# Exploring a nanobody's interface with a Larkinella protein

The target is a nucleotidyltransferase domain-containing protein from Larkinella: MLHSSLQAKLPQLIALLKNHKVKRAYAFGSVCTDRFTTQSDIDLLIDFEISEPFDGYAENFWNLEEELQKLLNRSVDLVPQHTLRNPYFISSVNRTRIPLYE

The starting binder is a nanobody: QVQLQESGGGLVQAGGSLRLSCAASGHTFLIRVVGWFRQAPGKEREFVGAIYTGSGRTSYADSVKDRFTISRDNAKNTVYLEMNNLKPEDTAVYYCAARFYRNRDTASENWYDYWGQGTQVTVSS

Computed backbone of the complex, before any changes:
Amino acid sequence: MLHSSLQAKLPQLIALLKNHKVKRAYAFGSVCTDRFTTQSDIDLLIDFEISEPFDGYAENFWNLEEELQKLLNRSVDLVPQHTLRNPYFISSVNRTRIPLYE
Amino acid sequence: QVQLQESGGGLVQAGGSLRLSCAASGHTFLIRVVGWFRQAPGKEREFVGAIYTGSGRTSYADSVKDRFTISRDNAKNTVYLEMNNLKPEDTAVYYCAARFYRNRDTASENWYDYWGQGTQVTVSS
């Protein structure tokens, strides 16, 4: 179950993600559980429209992360799906993830 | 994809200092955590310390706390391990490692996906 503080900002969150070339996004980690606290990062798995790095990818990523942290007033751990390769991490993400949009 | 290269190892007398460098290349903006590990002959690889590349927050193994300092230069895509008051038991091959997420503890080597080749540090008595 997605924590209510994230749900409350979901429309603005989705708009930011789409404006930064994200075609699908998921929350995972503590924000999807009852262990979420005021000290917790918000963990987001994002899938860009283009799976390979594109021109301006680094700037797009930094701008998105900065805007998300402003919106959510906390640290965001922004993880591109194309970088996943650790099977233990992938399994842990899959156990808790909740779609934000698809 | 990133590549990591350690440098700065060598021979130093006990009580001396060395600074190791971990230079990153490739998609370095994705790196969220850099960890330092070391392995002495015949022993398991052990955690030394780590740094979050964004905030600069650090953590250290108890055995090196107060003697070692990790810092970063994001413009050079380089992380440093400054080792002071070196002891013979610090003799090891030192590795830097990187991962693209902040989630999970920093001390477990299993969470690091990219590793350098290592640099030898030898501390003589």

The target site combines helical aromatics (Tyr57, Phe61, Trp62, Tyr88, Phe89) with an acidic patch (Asp41, Asp43, Glu65, Asp77) and a loop bearing Arg85 and Asn86. The nanobody meets it through CDR1 and CDR3. Numbering is sequential along each chain, without an antibody scheme. All structures and binding effects here are model predictions, and experiments might show otherwise.

## Round 1

How does H27V/R102H affect predicted binding? It impairs it, so the starting design remains the current lead. In CDR3, His102 still hydrogen-bonds to target Asp77 but lacks arginine's salt bridges to target Asp41 and Glu65. In CDR1, Val27 only grazes target Pro53, where histidine rested. Losing positive charge beside the acidic patch is a plausible cause.

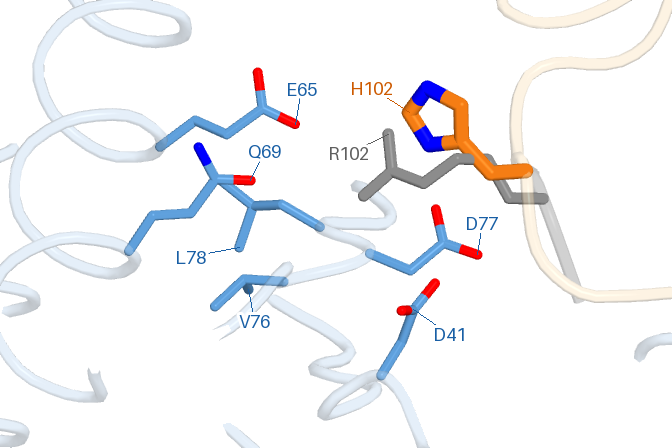
R102H near target Asp41, Glu65 and Asp77, with the old side chain gray, the new one orange and target residues blue. In every panel, a dashed line is a polar contact in that particular model; the discussion ignores those that don't recur across predictions.

## Round 2

What should we expect from Y101F/Y114D? Binding is likely comparable, and the current lead stays. Binder Phe101 lies against target Phe89 as tyrosine did, suggesting that the hydroxyl is dispensable here. Binder Asp114 trades tyrosine's packing and hydrogen bond with target Arg85 for a salt bridge.

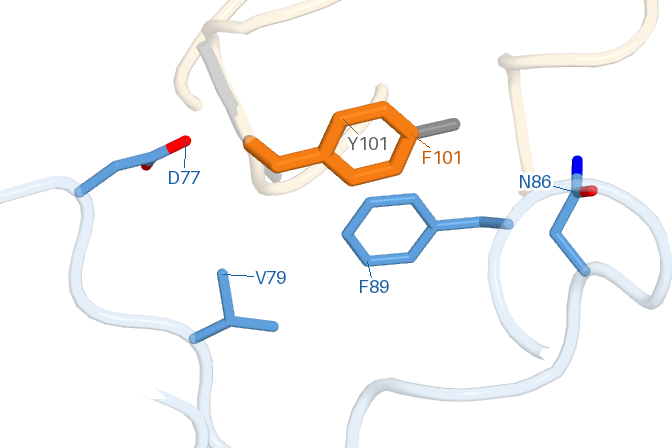
Y101F near target Val79, Asn86 and Phe89.

## Round 3

Is binding preserved with R102S/R104H/D113V? No, it is predicted to fall sharply, and the mutations are dropped. The original CDR3 residues supplied salt bridges to target Asp41 and Glu65 and hydrogen bonds to target Ser92 and Asn86. The variant has no reliable placement, so its new contacts are unknown.

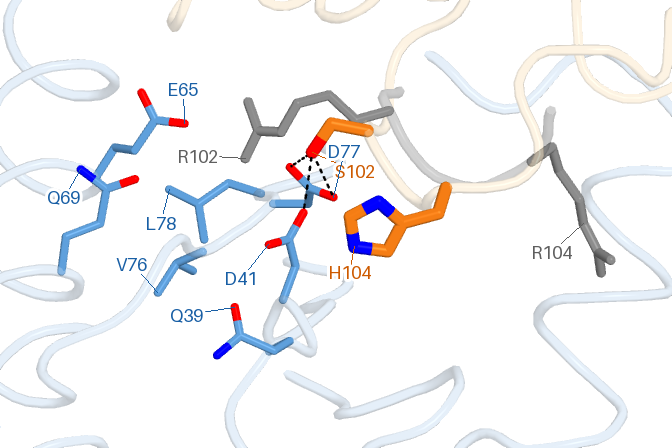
R102S and R104H with target Asp41, Glu65 and Asp77.

## Round 4

What does R32P/F100V/R104Y do to modelled binding? It greatly weakens it, leaving the current lead in place. Binder Arg32 paired with target Glu65, Phe100 leaned on target Thr83, and Arg104 bonded to target Ser92. No trustworthy complex emerges, though proline's lack of charge and constrained backbone make it one suspect.

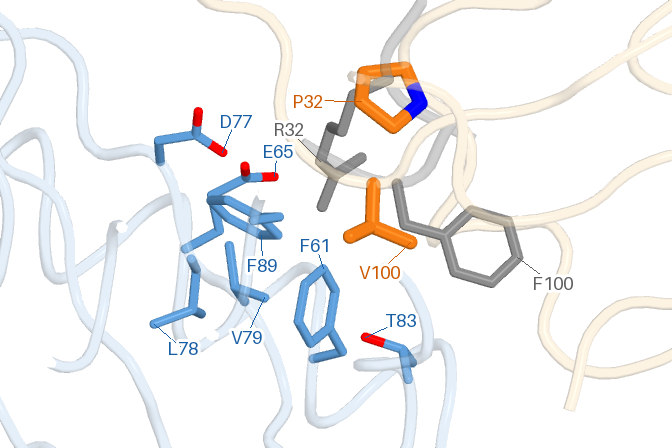
F100V and R32P with target Phe61, Glu65 and Thr83.

## Round 5

How should G54R/R102K compare with the current lead? Binding is likely improved, and this variant takes over. In CDR2, Arg54 lies against target Trp62, where glycine made no lasting contact. Binder Lys102 gives up arginine's salt bridges but holds target Val76 and Asp77 and adds a hydrogen bond to target Ser75. Arginine's flat tip suits an aromatic face, so the added CDR2 contact may contribute.

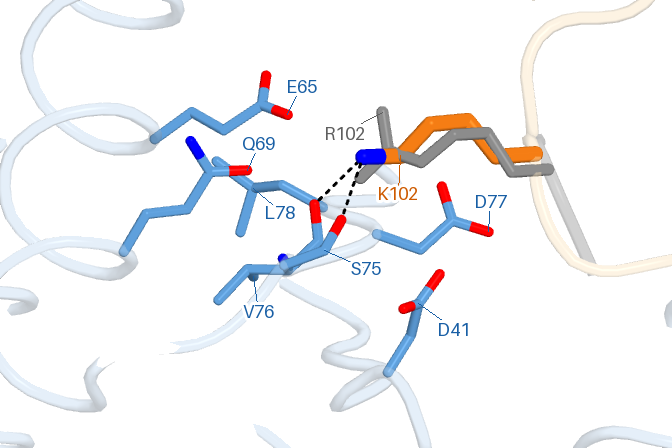
R102K near target Ser75, Val76 and Asp77.

## Round 6

Does binding survive R32N/Y101F? It is predicted to be much reduced, and the pair is discarded. Binder Asn32 loses the salt bridge to target Glu65 and hardly reaches target Trp62. Binder Phe101 extends its packing from target Phe89 to Phe28, Asp77 and Val79. Since Y101F seemed tolerated in round 2, the shorter, neutral Asn32 is the likelier cause.

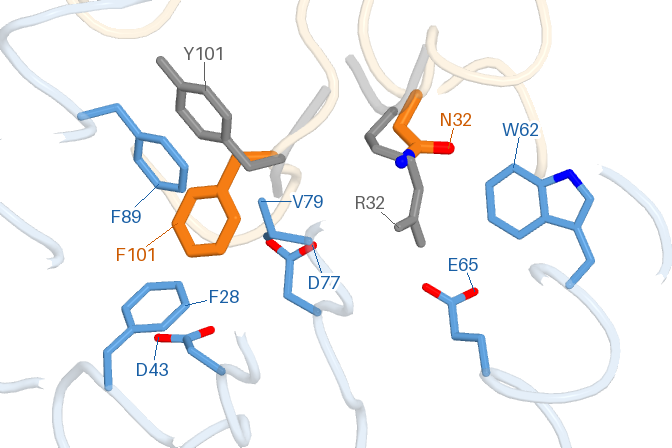
Y101F and R32N with target Phe28, Trp62, Glu65 and Phe89.

## Round 7

What is the computed effect of F29K/K102V/R104I? Binding is heavily impaired, and the current lead stands. Binder Phe29 covered target Tyr57 and Ala58, while Lys102 and Arg104 bonded to target Ser75 and Ser92, respectively. The variant cannot be placed with confidence. Putting charge on a hydrophobic surface while removing polar contacts elsewhere could explain this.

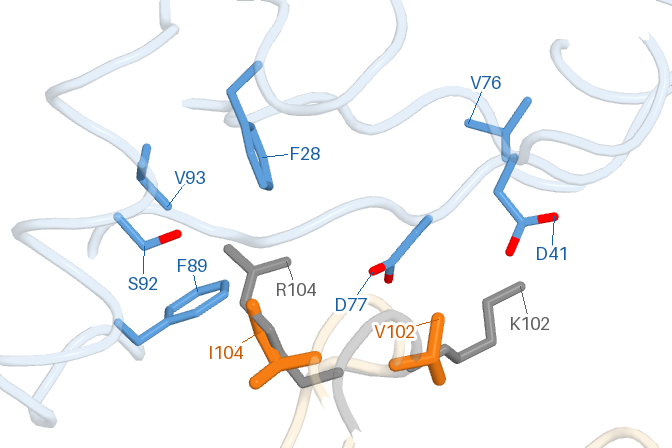
K102V and R104I with target Asp77, Phe89 and Ser92.

## Round 8

Where does R54I/K102R/D105R leave expected binding? It is likely impaired, so nothing carries forward. Binder Ile54 loses the contact with target Trp62, and position 105 makes no stable contact before or after. Binder Arg102 forms salt bridges to target Asp41 and Asp77, yet the design slips, which is consistent with Arg54 being useful.

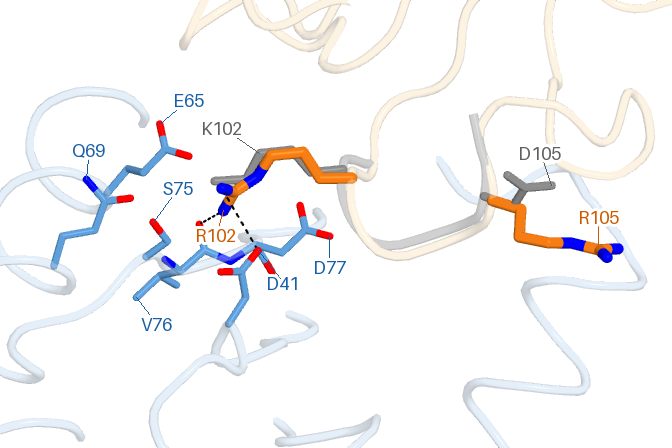
K102R and D105R with target Asp41, Ser75 and Asp77.

## Round 9

Is binding maintained with H27D/Y112S? No, the prediction is far poorer, and both are set aside. Binder Asp27 just brushes target Pro53, and Ser112 loses tyrosine's faint contact with target Asn86. Such marginal contacts explain little. Binder Trp111 also leaves target Tyr88, hinting that Tyr112 may support the shape of CDR3.

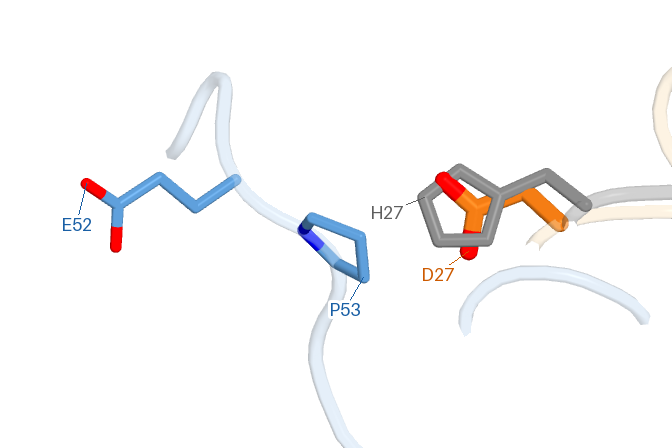
H27D near target Glu52 and Pro53.

## Round 10

How does F29I/L30A/Y101W change predicted binding? It severely impairs it, and the current lead is retained. Binder Phe29 sat against target Tyr57 and Ala58, Leu30 against target Thr83, and Tyr101 against target Phe89. Shrinking neighbouring CDR1 side chains may strip away hydrophobic packing, but without a dependable structure the blame cannot be assigned.

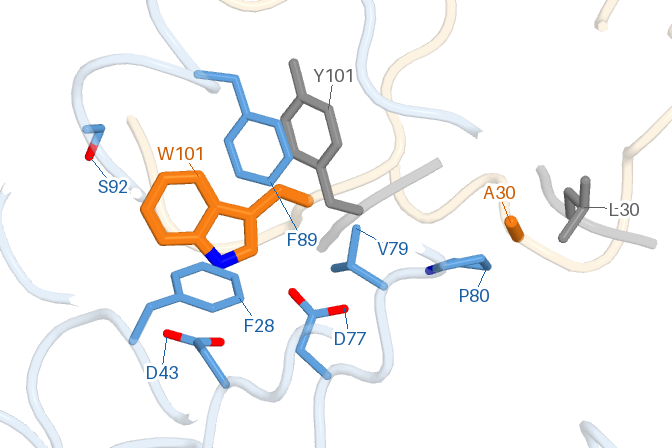
Y101W and L30A with target Phe28, Pro80 and Phe89.

## Round 11

What outcome is expected for R32K/K102N? Binding is likely about the same, so the current lead stays. Binder Lys32 keeps the salt bridge to target Glu65, adds one to target Asp77 and bonds to the target's Leu78 backbone. Binder Asn102 holds target Asp77 but releases Ser75 and Val76. The gains and losses may cancel.

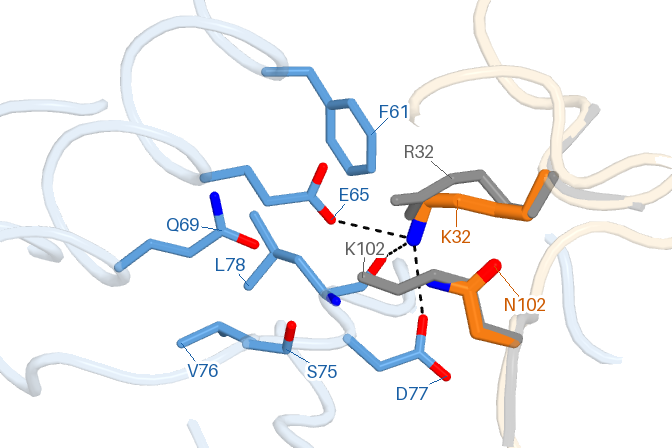
R32K and K102N with target Glu65, Asp77 and Leu78.

## Round 12

Is binding preserved with Y101W/N103I/R104D? It is predicted to be preserved and improved, making this the current lead. Binder Trp101 touches target Asn86 as well as Phe89. Binder Ile103 exchanges asparagine's hydrogen bonds to the acidic patch for packing against target Phe28 and Phe89, while Asp104 keeps the bond to target Ser92. Better hydrophobic coverage is a reasonable explanation, though no mutation is tested alone.

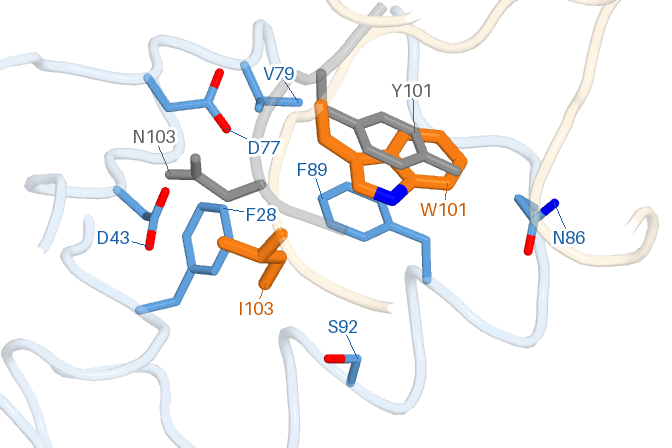
N103I and Y101W with target Phe28, Asn86 and Phe89.

## Round 13

What happens to modelled binding with R32S/R54K? It drops steeply, and neither mutation is kept. Binder Ser32 loses arginine's salt bridges to target Glu65 and Asp77 and its bond to the target's Leu78 backbone. Binder Lys54 still pairs with target Glu65 but leaves Trp62. As in round 6, a short, neutral residue at binder position 32 seems costly.

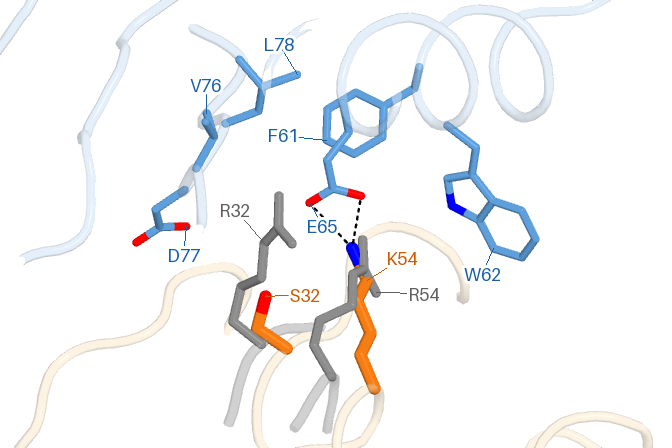
R32S and R54K with target Trp62, Glu65 and Asp77.

## Round 14

How should W101Y/K102N fare against the current lead? Binding is likely impaired, so the pair is dropped. Binder Tyr101 still meets target Phe89 and now hydrogen-bonds to target Asn86. Binder Asn102 stays with target Asp77 but loses the salt bridge lysine makes to target Asp41 in the current lead. The smaller ring, the missing charge or both may matter.

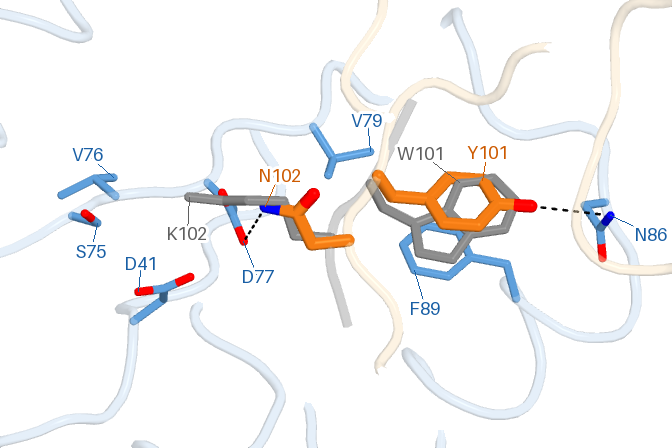
K102N and W101Y with target Asp41, Asp77, Asn86 and Phe89.

## Round 15

Does binding hold up with F29W/N110F? No, a large loss is predicted, and the current lead remains. Binder Trp29 keeps target Tyr57, Ala58 and Phe61 but loses Trp62, suggesting that the bigger ring fits less well. Binder Phe110 repeats asparagine's contacts with target Asn86 and Tyr88. These modest changes do not fully explain the size of the loss.

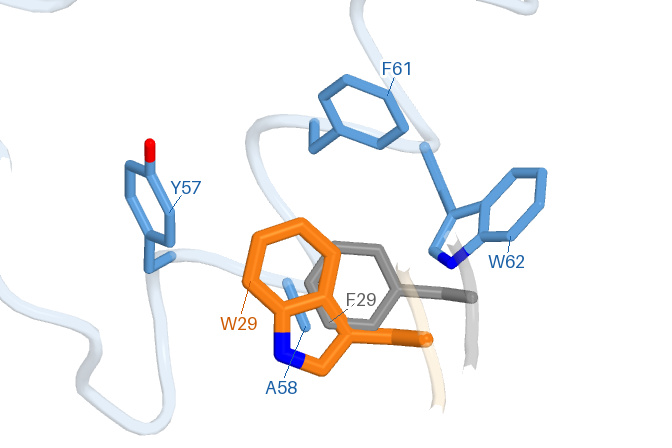
F29W near target Tyr57, Ala58, Phe61 and Trp62.

## Round 16

How does I103V/Y112V affect computed binding? It impairs it substantially, and both are discarded. Binder Val103 loses isoleucine's packing against target Phe28 and Phe89, although Val112 gains a backbone hydrogen bond to target Asn86. Contacts also shift at binder positions 101, 102 and 104, so CDR3 may be sitting differently.

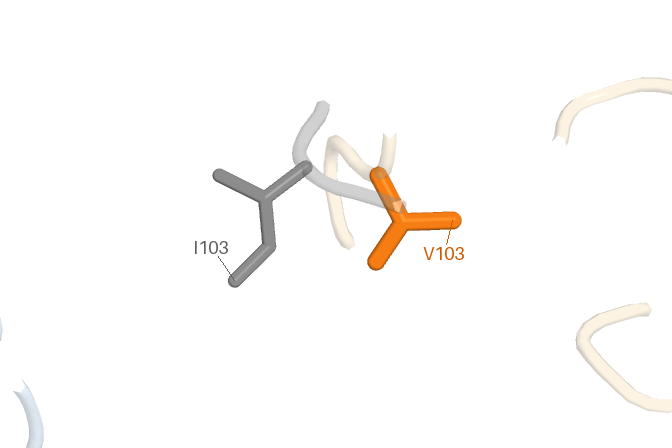
I103V, with the old binder laid onto the new pose and no target residue close enough to draw.

## Round 17

What should we expect from R32K/A107S? Binding is likely improved, and the variant becomes the current lead. Binder Lys32 retains the salt bridge to target Asp77 and the bond to the target's Leu78 backbone, but lets go of Glu65. Binder position 107 makes no persistent contact either way. The contacts do not explain the gain.

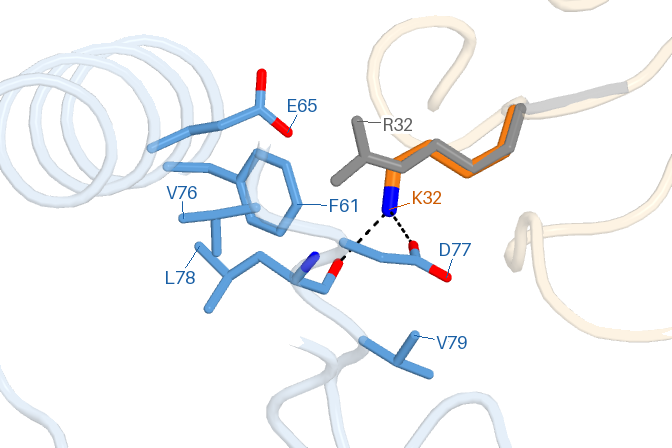
R32K near target Glu65, Asp77 and Leu78.

## The resulting design

The best design carries R32K/G54R/Y101W/R102K/N103I/R104D/A107S, has a confidently modelled interface and is predicted to bind far better than the start: QVQLQESGGGLVQAGGSLRLSCAASGHTFLIKVVGWFRQAPGKEREFVGAIYTRSGRTSYADSVKDRFTISRDNAKNTVYLEMNNLKPEDTAVYYCAARFWKIDDTSSENWYDYWGQGTQVTVSS

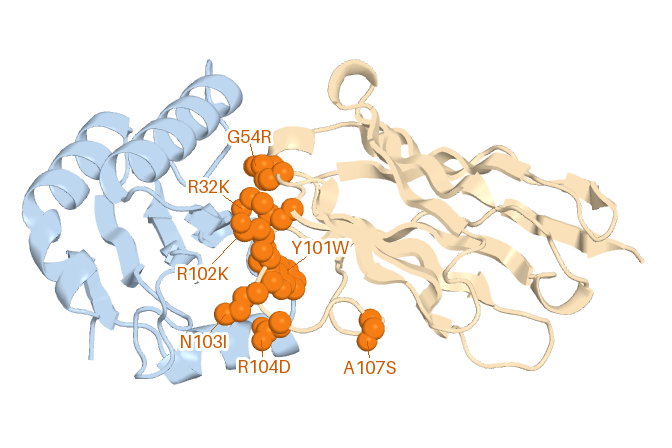
The final complex, with the target pale blue, the binder pale orange and side chains that differ from the start as orange spheres.

## What the predictions favor

Because mutations always come in groups, these preferences are inferences. At the acidic patch, the predictions favor long, positive binder side chains: lysine or arginine at 32 facing target Asp77 and Glu65, Lys102 facing target Asp41, and Arg54 spanning target Trp62 and Glu65. Asparagine at 102 seems tolerable only in some settings.

On the aromatic surfaces, they favor well-fitted hydrophobic groups. Binder Phe29 and Leu30 cover the region around target Phe61, while Trp101, Ile103 and Trp111 gather around target Phe89. Binder Phe100 rests on target Thr83, and Asp104 and Asp113 supply hydrogen bonds to target Ser92 and Asn86.

They disfavor short, neutral residues at binder position 32 and the tested replacements for binder Phe29 and Tyr112. Every variant with such a change has much poorer predicted binding, even though Tyr112 itself scarcely reaches the target.